# A nanobody against ATP synthase subunit epsilon

The target is F0F1 ATP synthase subunit epsilon from an Omnitrophica bacterium, possibly just one domain of it.

Target sequence: MEPFYELKVLTPKGAVYAGQVIHALVPAEDGFIGVLANHAPYVSSSSGGRFEVRERNDHLIKFRAGAGFFEVANNQATFFTQTWEPL

Starting nanobody, numbered sequentially rather than by an antibody scheme: QVQLQESGGGLVQAGGSLRLSCAASGRTFSIRVMGWFRQAPGKEREFVATIVIPLGSTYYTDSVKGRFTISRDNAKNTVYLQMNSLKPDDTAVYYCAAGKRLSGPPIDEDKYDYWGQGTQVTVSS

Predicted starting complex, target first:
Amino acid sequence: MEPFYELKVLTPKGAVYAGQVIHALVPAEDGFIGVLANHAPYVSSSSGGRFEVRERNDHLIKFRAGAGFFEVANNQATFFTQTWEPL
Amino acid sequence: QVQLQESGGGLVQAGGSLRLSCAASGRTFSIRVMGWFRQAPGKEREFVATIVIPLGSTYYTDSVKGRFTISRDNAKNTVYLQMNSLKPDDTAVYYCAAGKRLSGPPIDEDKYDYWGQGTQVTVSS
């Protein structure tokens, strides 16, 4: 069983993504980071950009994200952003 | 450009409680994270608890989970550390710290730019 974590993406209009993911490529303060399950606590501002999600079913989904904040701890991740668009 | 003032330390018997306060002054609008570190005699300073201001998220070191609670007064630039069920191992100088950026693990000292002078907490058996 491949380890996974919960990811939510929130905008001022509400939740725009929620799912169980095995990996995310996140546009963080100092560049892109890859986030796997069991990641240590991490918090960053984001200028936005490409955001990629690999779900438990191995489906890869790509998005364009606006600026915001990302946090992960205890296999719970949240990305707060102004905009969220499928690619 | 930010000054931090701790208060609330003191001597308490094991099992007791204390509440620490940290008041921030100066350019406080730039603060993104505030928290507490502690240093026991002969040990390196260690992370205790922090709050991420834009998100409201809190983080704790394992040895204090369930006993310590960090909170922030939204109307004031003040954070609190409620310390319950205190143990002699909690004896340390407690430092308030604040950081301007969210750029990595909030448990790491290098994410904090401003530091208070510290307040002594002594827990007797």

All structures and outcomes here are computed predictions, not laboratory measurements.

## CDR3 and the target's Pro41–Ser45 stretch

The first trial made Leu102→Phe/Pro105→Leu/Ile107→Asp in the binder's CDR3. Leu102 had packed against target Val43, Ser44 and Phe69, and its backbone hydrogen-bonded to that of Ser45. Pro105 had rested on target Tyr42, while Ile107 had no stable partner. The combination was predicted to be severely damaging. The model could not place the binder reliably, leaving no contacts to explain why, and the starting design remained the incumbent, or best so far.

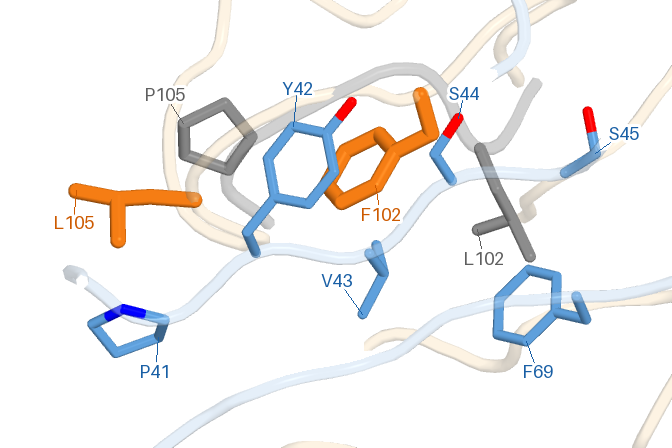
Leu102→Phe and Pro105→Leu near target Tyr42, Val43 and Phe69, with old side chains gray, new ones orange and target residues blue. Dashes in these pictures mark polar contacts in a single prediction; the text goes by what most predictions agree on, which may be fewer bonds.

Next came Pro54→Ile/Gly56→Asp/Pro105→Ser. In CDR2, Pro54 had touched target Phe69 and Gly56 had no regular contact, while Pro105 lay on target Tyr42. This set was predicted to be advantageous and became the incumbent. Ile54 stayed on Phe69, Asp56 found no partner, and Ser105 hydrogen-bonded to the backbone of target Pro41. Binder Ser103 gained a hydrogen bond to target Glu29, while Leu102 shifted its packing from target Ser44 to Ser45 and lost its backbone bond. Removing a proline may have let CDR3 resettle, though no single substitution can take the credit.

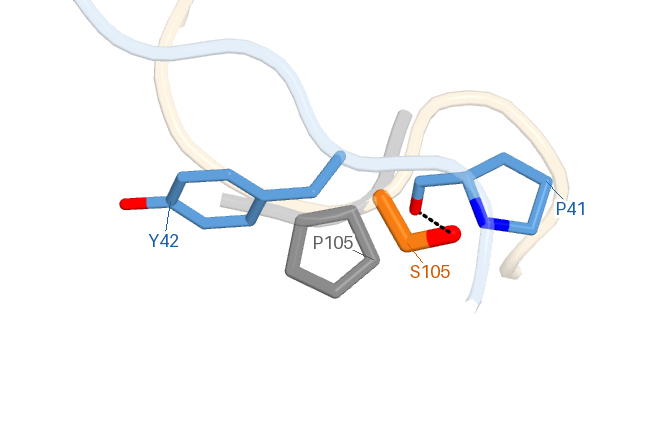
Pro105→Ser beside target Pro41 and Tyr42.

Ser105→Gly/Pro106→Tyr/Ile107→Asp/Lys111→Ala followed. Ser105 had bonded to target Pro41, Pro106 had packed against Pro41 and Val43, and Ile107 had come to lean on Pro41. Lys111 had no lasting contact. The prediction was heavily damaging, with no dependable binding arrangement. Three neighbors that engaged Pro41 had changed at once, which may have unsettled that end of the loop.

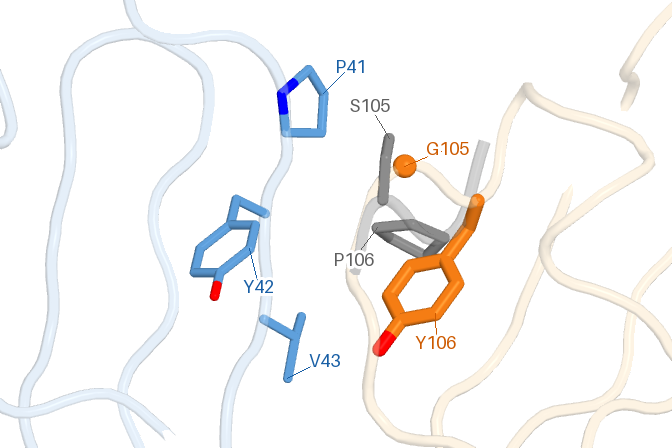
Pro106→Tyr and Ser105→Gly near target Pro41, Tyr42 and Val43.

## CDR2 and CDR3 around target Glu71 and Phe69

Tyr59→Glu changed a CDR2 residue that had packed against target Pro41 and Ala73 and hydrogen-bonded to Glu71. By itself, it was predicted to be severely damaging, and the complex became uncertain. Glutamate gave up the ring's packing surface and would put a negative charge near the acidic Glu71, and both effects plausibly hurt.

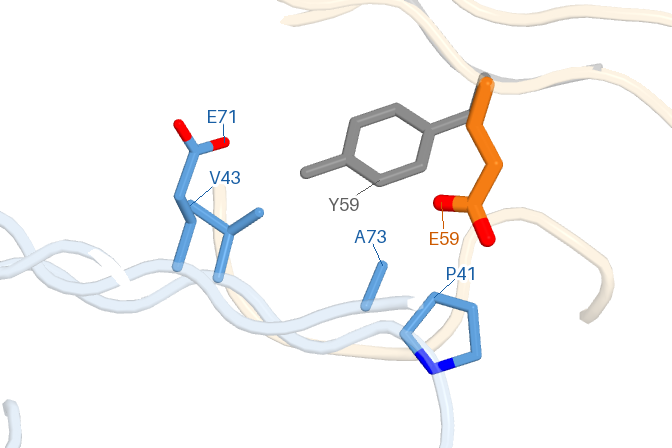
Tyr59→Glu near target Pro41, Glu71 and Ala73.

Ile54→Arg/Leu55→Asn/Leu102→Arg/Gly104→Asn spanned both loops. The three aliphatic residues had all touched target Phe69, with Leu55 also reaching Glu71 and Phe80, and Leu102 reaching Val43 and Ser45. Gly104 had formed a backbone hydrogen bond with target Val43. Together the substitutions were predicted to be strongly damaging, and no credible complex emerged. Charged and polar groups probably made poor cover for the hydrophobic Phe69, although the side chain added at 104 could also have interfered.

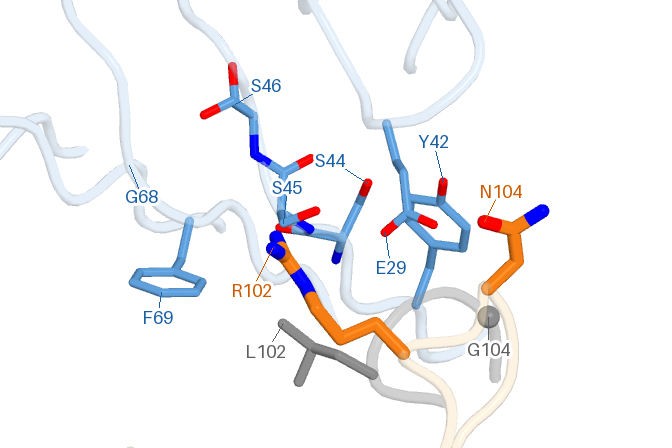
Leu102→Arg and Gly104→Asn near target Tyr42, Ser44, Ser45 and Phe69.

The next trial was Ile54→Met/Leu102→Val/Ser103→Asn/Pro106→Ile. Ile54 and Leu102 had shared target Phe69, and Pro106 had covered target Pro41 and Val43. Ser103 had packed against target Glu29 and Ser44 and hydrogen-bonded to Glu29 and the Ser45 backbone. These substitutions were predicted to be very damaging, leaving the binder's position unresolved. Each preserved its position's broadly nonpolar or polar character, so shape may have mattered: valine has less reach than leucine, and asparagine needs more room than serine.

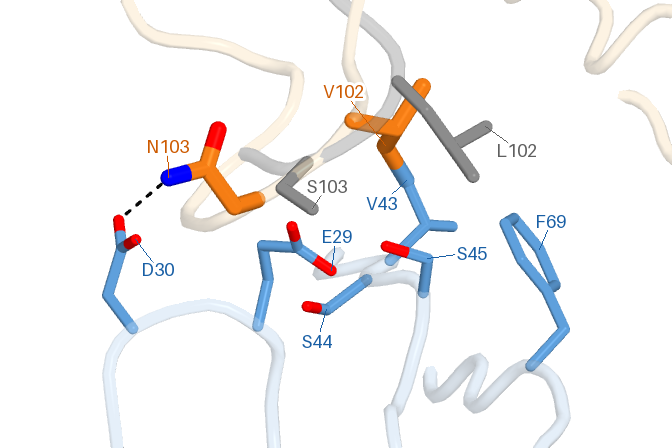
Ser103→Asn and Leu102→Val near target Glu29, Ser44, Ser45 and Phe69.

Leu55→Met/Tyr59→Leu/Leu102→Pro/Ser103→Tyr replaced both leucines on target Phe69, the tyrosine bonded to target Glu71 and the serine bonded to target Glu29. The predicted effect was severely damaging, with no trustworthy placement. Leucine could not supply Tyr59's hydroxyl, proline would constrain the CDR3 backbone, and tyrosine might not fit the serine's space. Any of these could have contributed.

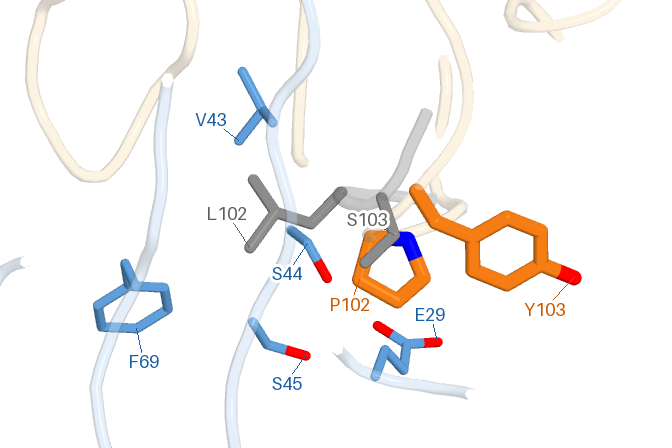
Ser103→Tyr and Leu102→Pro near target Glu29, Val43, Ser44 and Phe69.

Leu55→Phe/Ser103→Asn/Gly104→Leu enlarged three residues. Leu55 had lain against target Phe69, Glu71 and Phe80, while Ser103 and Gly104 had bonded to the backbones of target Ser45 and Val43, respectively. This trio was predicted to be deeply damaging, and the model settled on no clear complex. Extra bulk may have kept CDR3 too far from the target strand for those bonds to form.

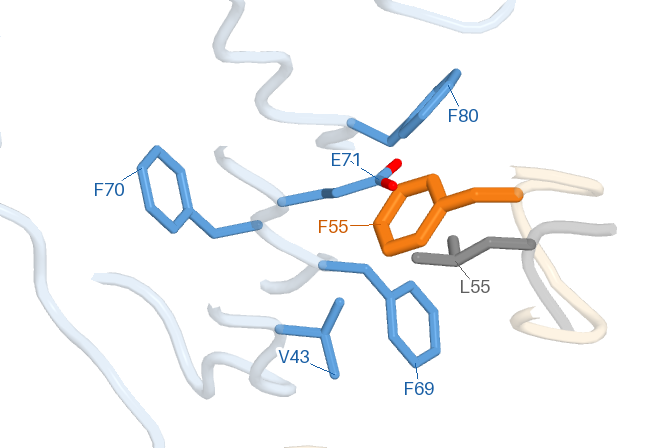
Leu55→Phe near target Phe69, Glu71 and Phe80.

In Ile54→Gly/Leu55→Ser/Leu102→Met/Ser105→Phe, the first three positions had been packed on target Phe69, and the fourth had bonded to target Pro41. The result was predicted to be severely damaging, without a reliable structure for the pair. Glycine and serine stripped much of the nonpolar surface from CDR2, a possible cause that could not be separated from the CDR3 substitutions.

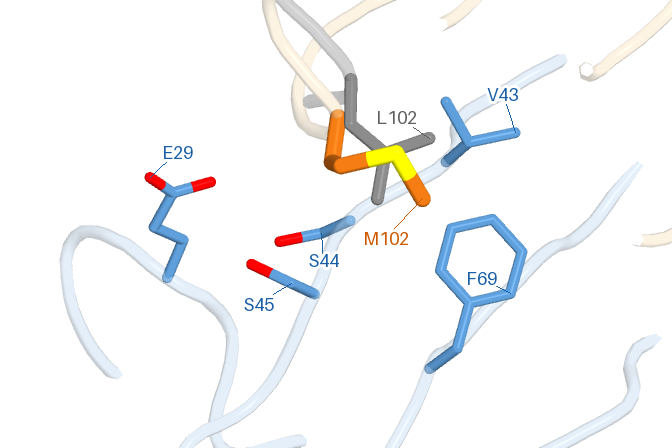
Leu102→Met near target Val43, Ser44, Ser45 and Phe69.

## CDR3 along the target strand, and CDR1

Leu102→Phe/Ser105→Leu/Pro106→Leu/Ile107→Asp came next. Leu102 had packed against target Val43, Ser45 and Phe69. The other three had all engaged target Pro41, with Pro106 also touching Val43. The set was predicted to be advantageous and was carried forward as the incumbent.

Phe102 spread across target Val43, Ser44, Ser45 and Phe69, and Leu105 lay on target Tyr42. Leu106 kept the proline's packing and added a backbone hydrogen bond to target Pro41, while Asp107 only grazed target Ala40 and Pro41. Framework Lys65 gained a hydrogen bond to target Asn74, whereas binder Val52 and Ile54 lost touch with target Val43 and Phe69, respectively.

The first trial had also contained Phe102, Leu105 and Asp107, but with Pro106 and the original CDR2. Unlike proline, leucine has a backbone NH to donate, so Leu106 may have made the difference. The changes at 54 and 56 remained an alternative explanation.

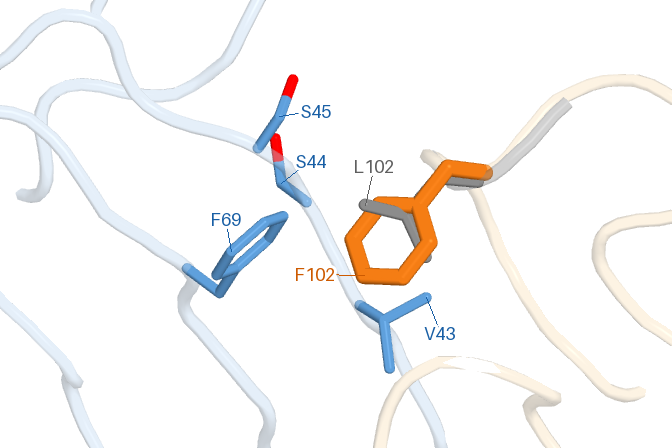
Leu102→Phe against target Val43, Ser44, Ser45 and Phe69.

Arg32→Gln altered a CDR1 residue with no consistent target contact. It was predicted to be tolerated, with essentially no change, and the incumbent kept its arginine. Glutamine found no partner either, suggesting that the interface did not depend on this charge.

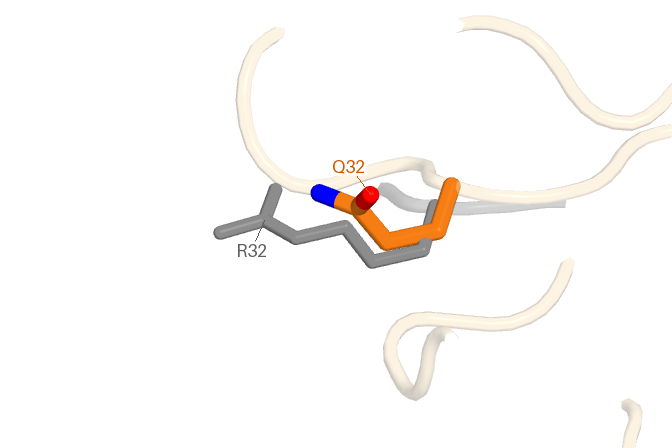
Arg32→Gln, with no target residue close enough to be drawn.

Leu106→Tyr replaced the residue that had packed against target Pro41 and Val43 and bonded to the Pro41 backbone. This lone substitution was predicted to be severely damaging, and the binder lost its defined position. Tyrosine can donate the same backbone hydrogen bond, so its large ring was the likelier problem at a site that had accommodated proline and leucine.

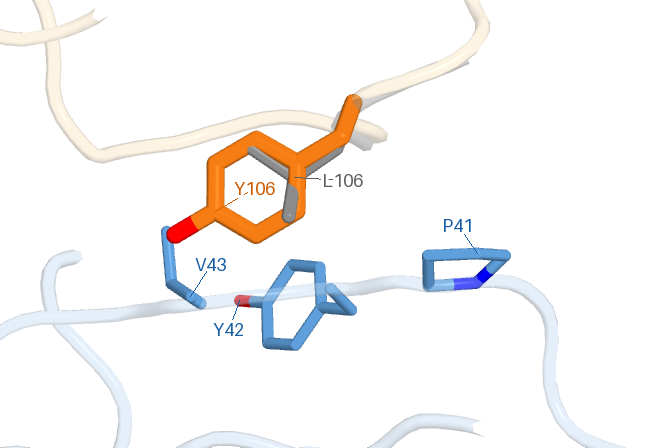
Leu106→Tyr near target Pro41, Tyr42 and Val43.

Phe102→Ile exchanged the ring spanning target Val43, Ser44, Ser45 and Phe69 for a branched aliphatic side chain. It was predicted to be damaging, though the complex remained defined. Ile102 touched only Phe69, and binder Ile54 regained its own contact there. Isoleucine branches close to the backbone and apparently could not cover the strand as leucine and phenylalanine had.

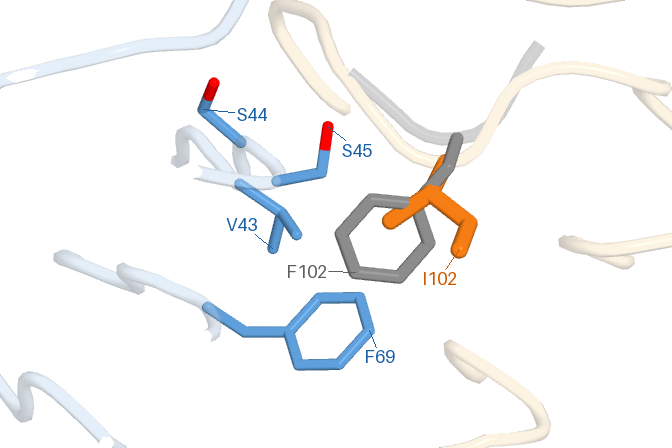
Phe102→Ile near target Val43, Ser44, Ser45 and Phe69.

## The loops facing target Val43 and Glu71

Leu55→Gln/Tyr59→Lys/Leu105→Val was then tried on the same incumbent. Leu55 had packed against target Phe69 and Glu71, Tyr59 had bonded to Glu71 and touched target Ala73, and Leu105 had rested on target Tyr42. The prediction was strongly damaging, with no convincing complex. Lysine could in principle pair with Glu71, but any such attraction apparently did not offset the nonpolar surface given up across the three positions.

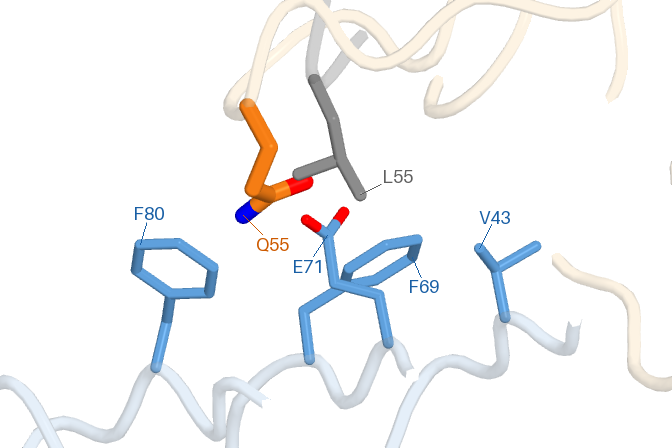
Leu55→Gln near target Phe69, Glu71 and Phe80.

Gly104→Asp added a side chain where the binder's backbone had hydrogen-bonded to that of target Val43. On its own it was predicted to be severely damaging, and the binder could not be positioned with certainty. Sets containing asparagine or leucine here had fared similarly. The close approach probably leaves little room for a side chain, or needs a backbone shape that glycine adopts most easily.

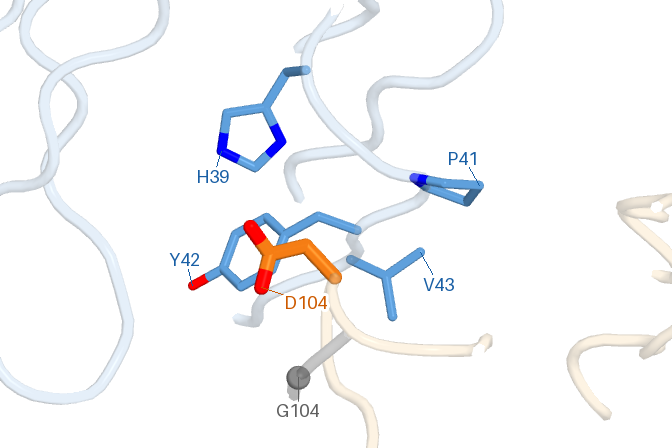
Gly104→Asp near target Pro41, Tyr42 and Val43.

Leu55→Phe/Tyr59→Leu/Ser103→Ile/Leu106→Tyr touched both loops. Leu55 and Tyr59 had contacted target Glu71, Ser103 had hydrogen-bonded to target Glu29, Ser44 and Ser45, and Leu106 had covered target Pro41 and Val43. The combination was predicted to be heavily damaging and yielded no dependable structure. Tyr106 alone had been enough for such a result, so little could be learned about the other three.

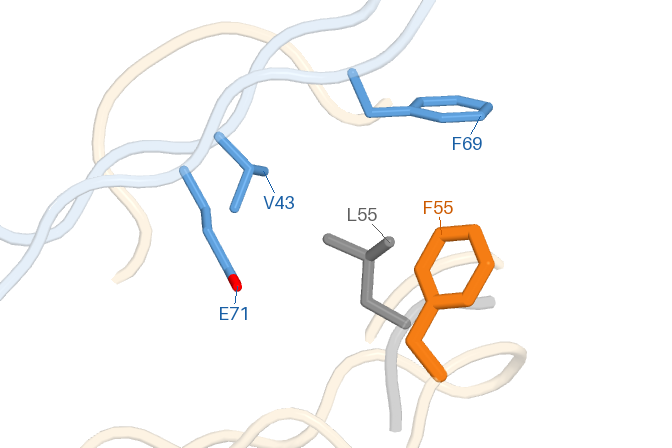
Leu55→Phe near target Val43, Phe69 and Glu71.

Gly99→Arg placed a long, positive side chain at a CDR3 position that had made no persistent contact. It was predicted to be advantageous and became the incumbent. Arg99 itself only brushed target Val43. However, binder Arg101 regained the salt bridge to target Glu29 seen in the starting design and added one to Asp30, while Leu106 extended its packing to target Tyr42. The benefit was probably indirect, perhaps from steadying the loop or adding positive charge toward the acidic pair.

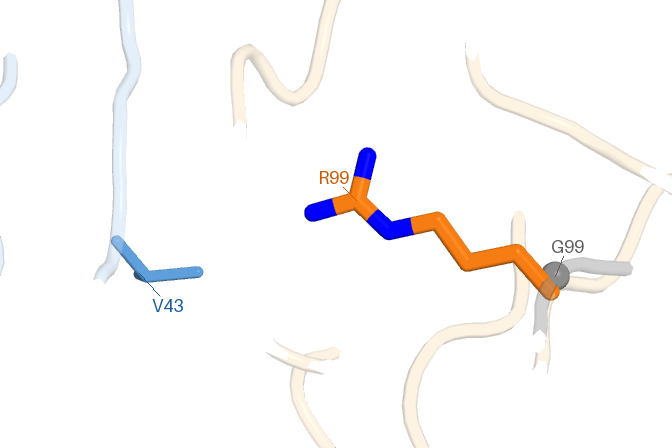
Gly99→Arg near target Val43.

## The whole interface

That design was the best overall and was predicted to be far better than the start, with a confidently modelled interface. It carried Pro54→Ile/Gly56→Asp/Gly99→Arg/Leu102→Phe/Pro105→Leu/Pro106→Leu/Ile107→Asp.

Final sequence: QVQLQESGGGLVQAGGSLRLSCAASGRTFSIRVMGWFRQAPGKEREFVATIVIILDSTYYTDSVKGRFTISRDNAKNTVYLQMNSLKPDDTAVYYCAARKRFSGLLDDEDKYDYWGQGTQVTVSS

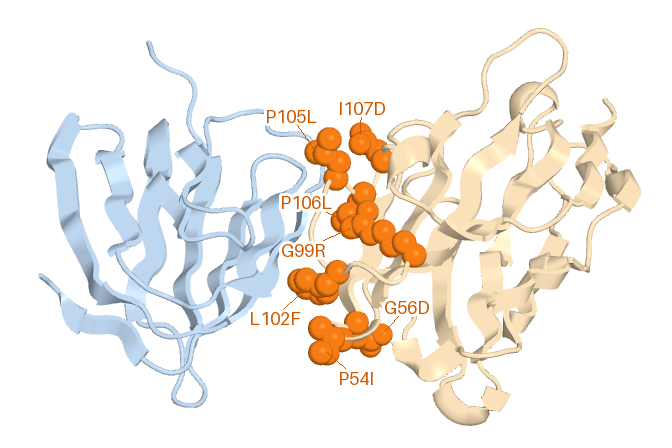
The final complex, with the target pale blue, the binder pale orange and side chains that differ from the start shown as orange spheres.

The predictions favor a CDR3 lying closely along target Pro41–Ser45, with backbone hydrogen bonds from binder Gly104 and Leu106. They favor phenylalanine at 102 to span the strand and target Phe69, glycine at 104, and leucine at 106 over target Pro41 and Val43. Serine at 103 supplied several hydrogen bonds and leucine at 105 covered target Tyr42, though neither position was tested alone.

Around that core, the predictions favor binder Arg101 facing target Glu29 and Asp30, along with arginine at 99. Target Glu71 was met by hydrogen bonds from binder Ser57 and Tyr59 and by packing from Leu55, while framework Lys65 reached target Asn74.

The clearest things to avoid, each predicted to be damaging on its own, are an acidic residue at binder position 59 or 104, a bulky tyrosine at 106, and isoleucine in place of phenylalanine at 102.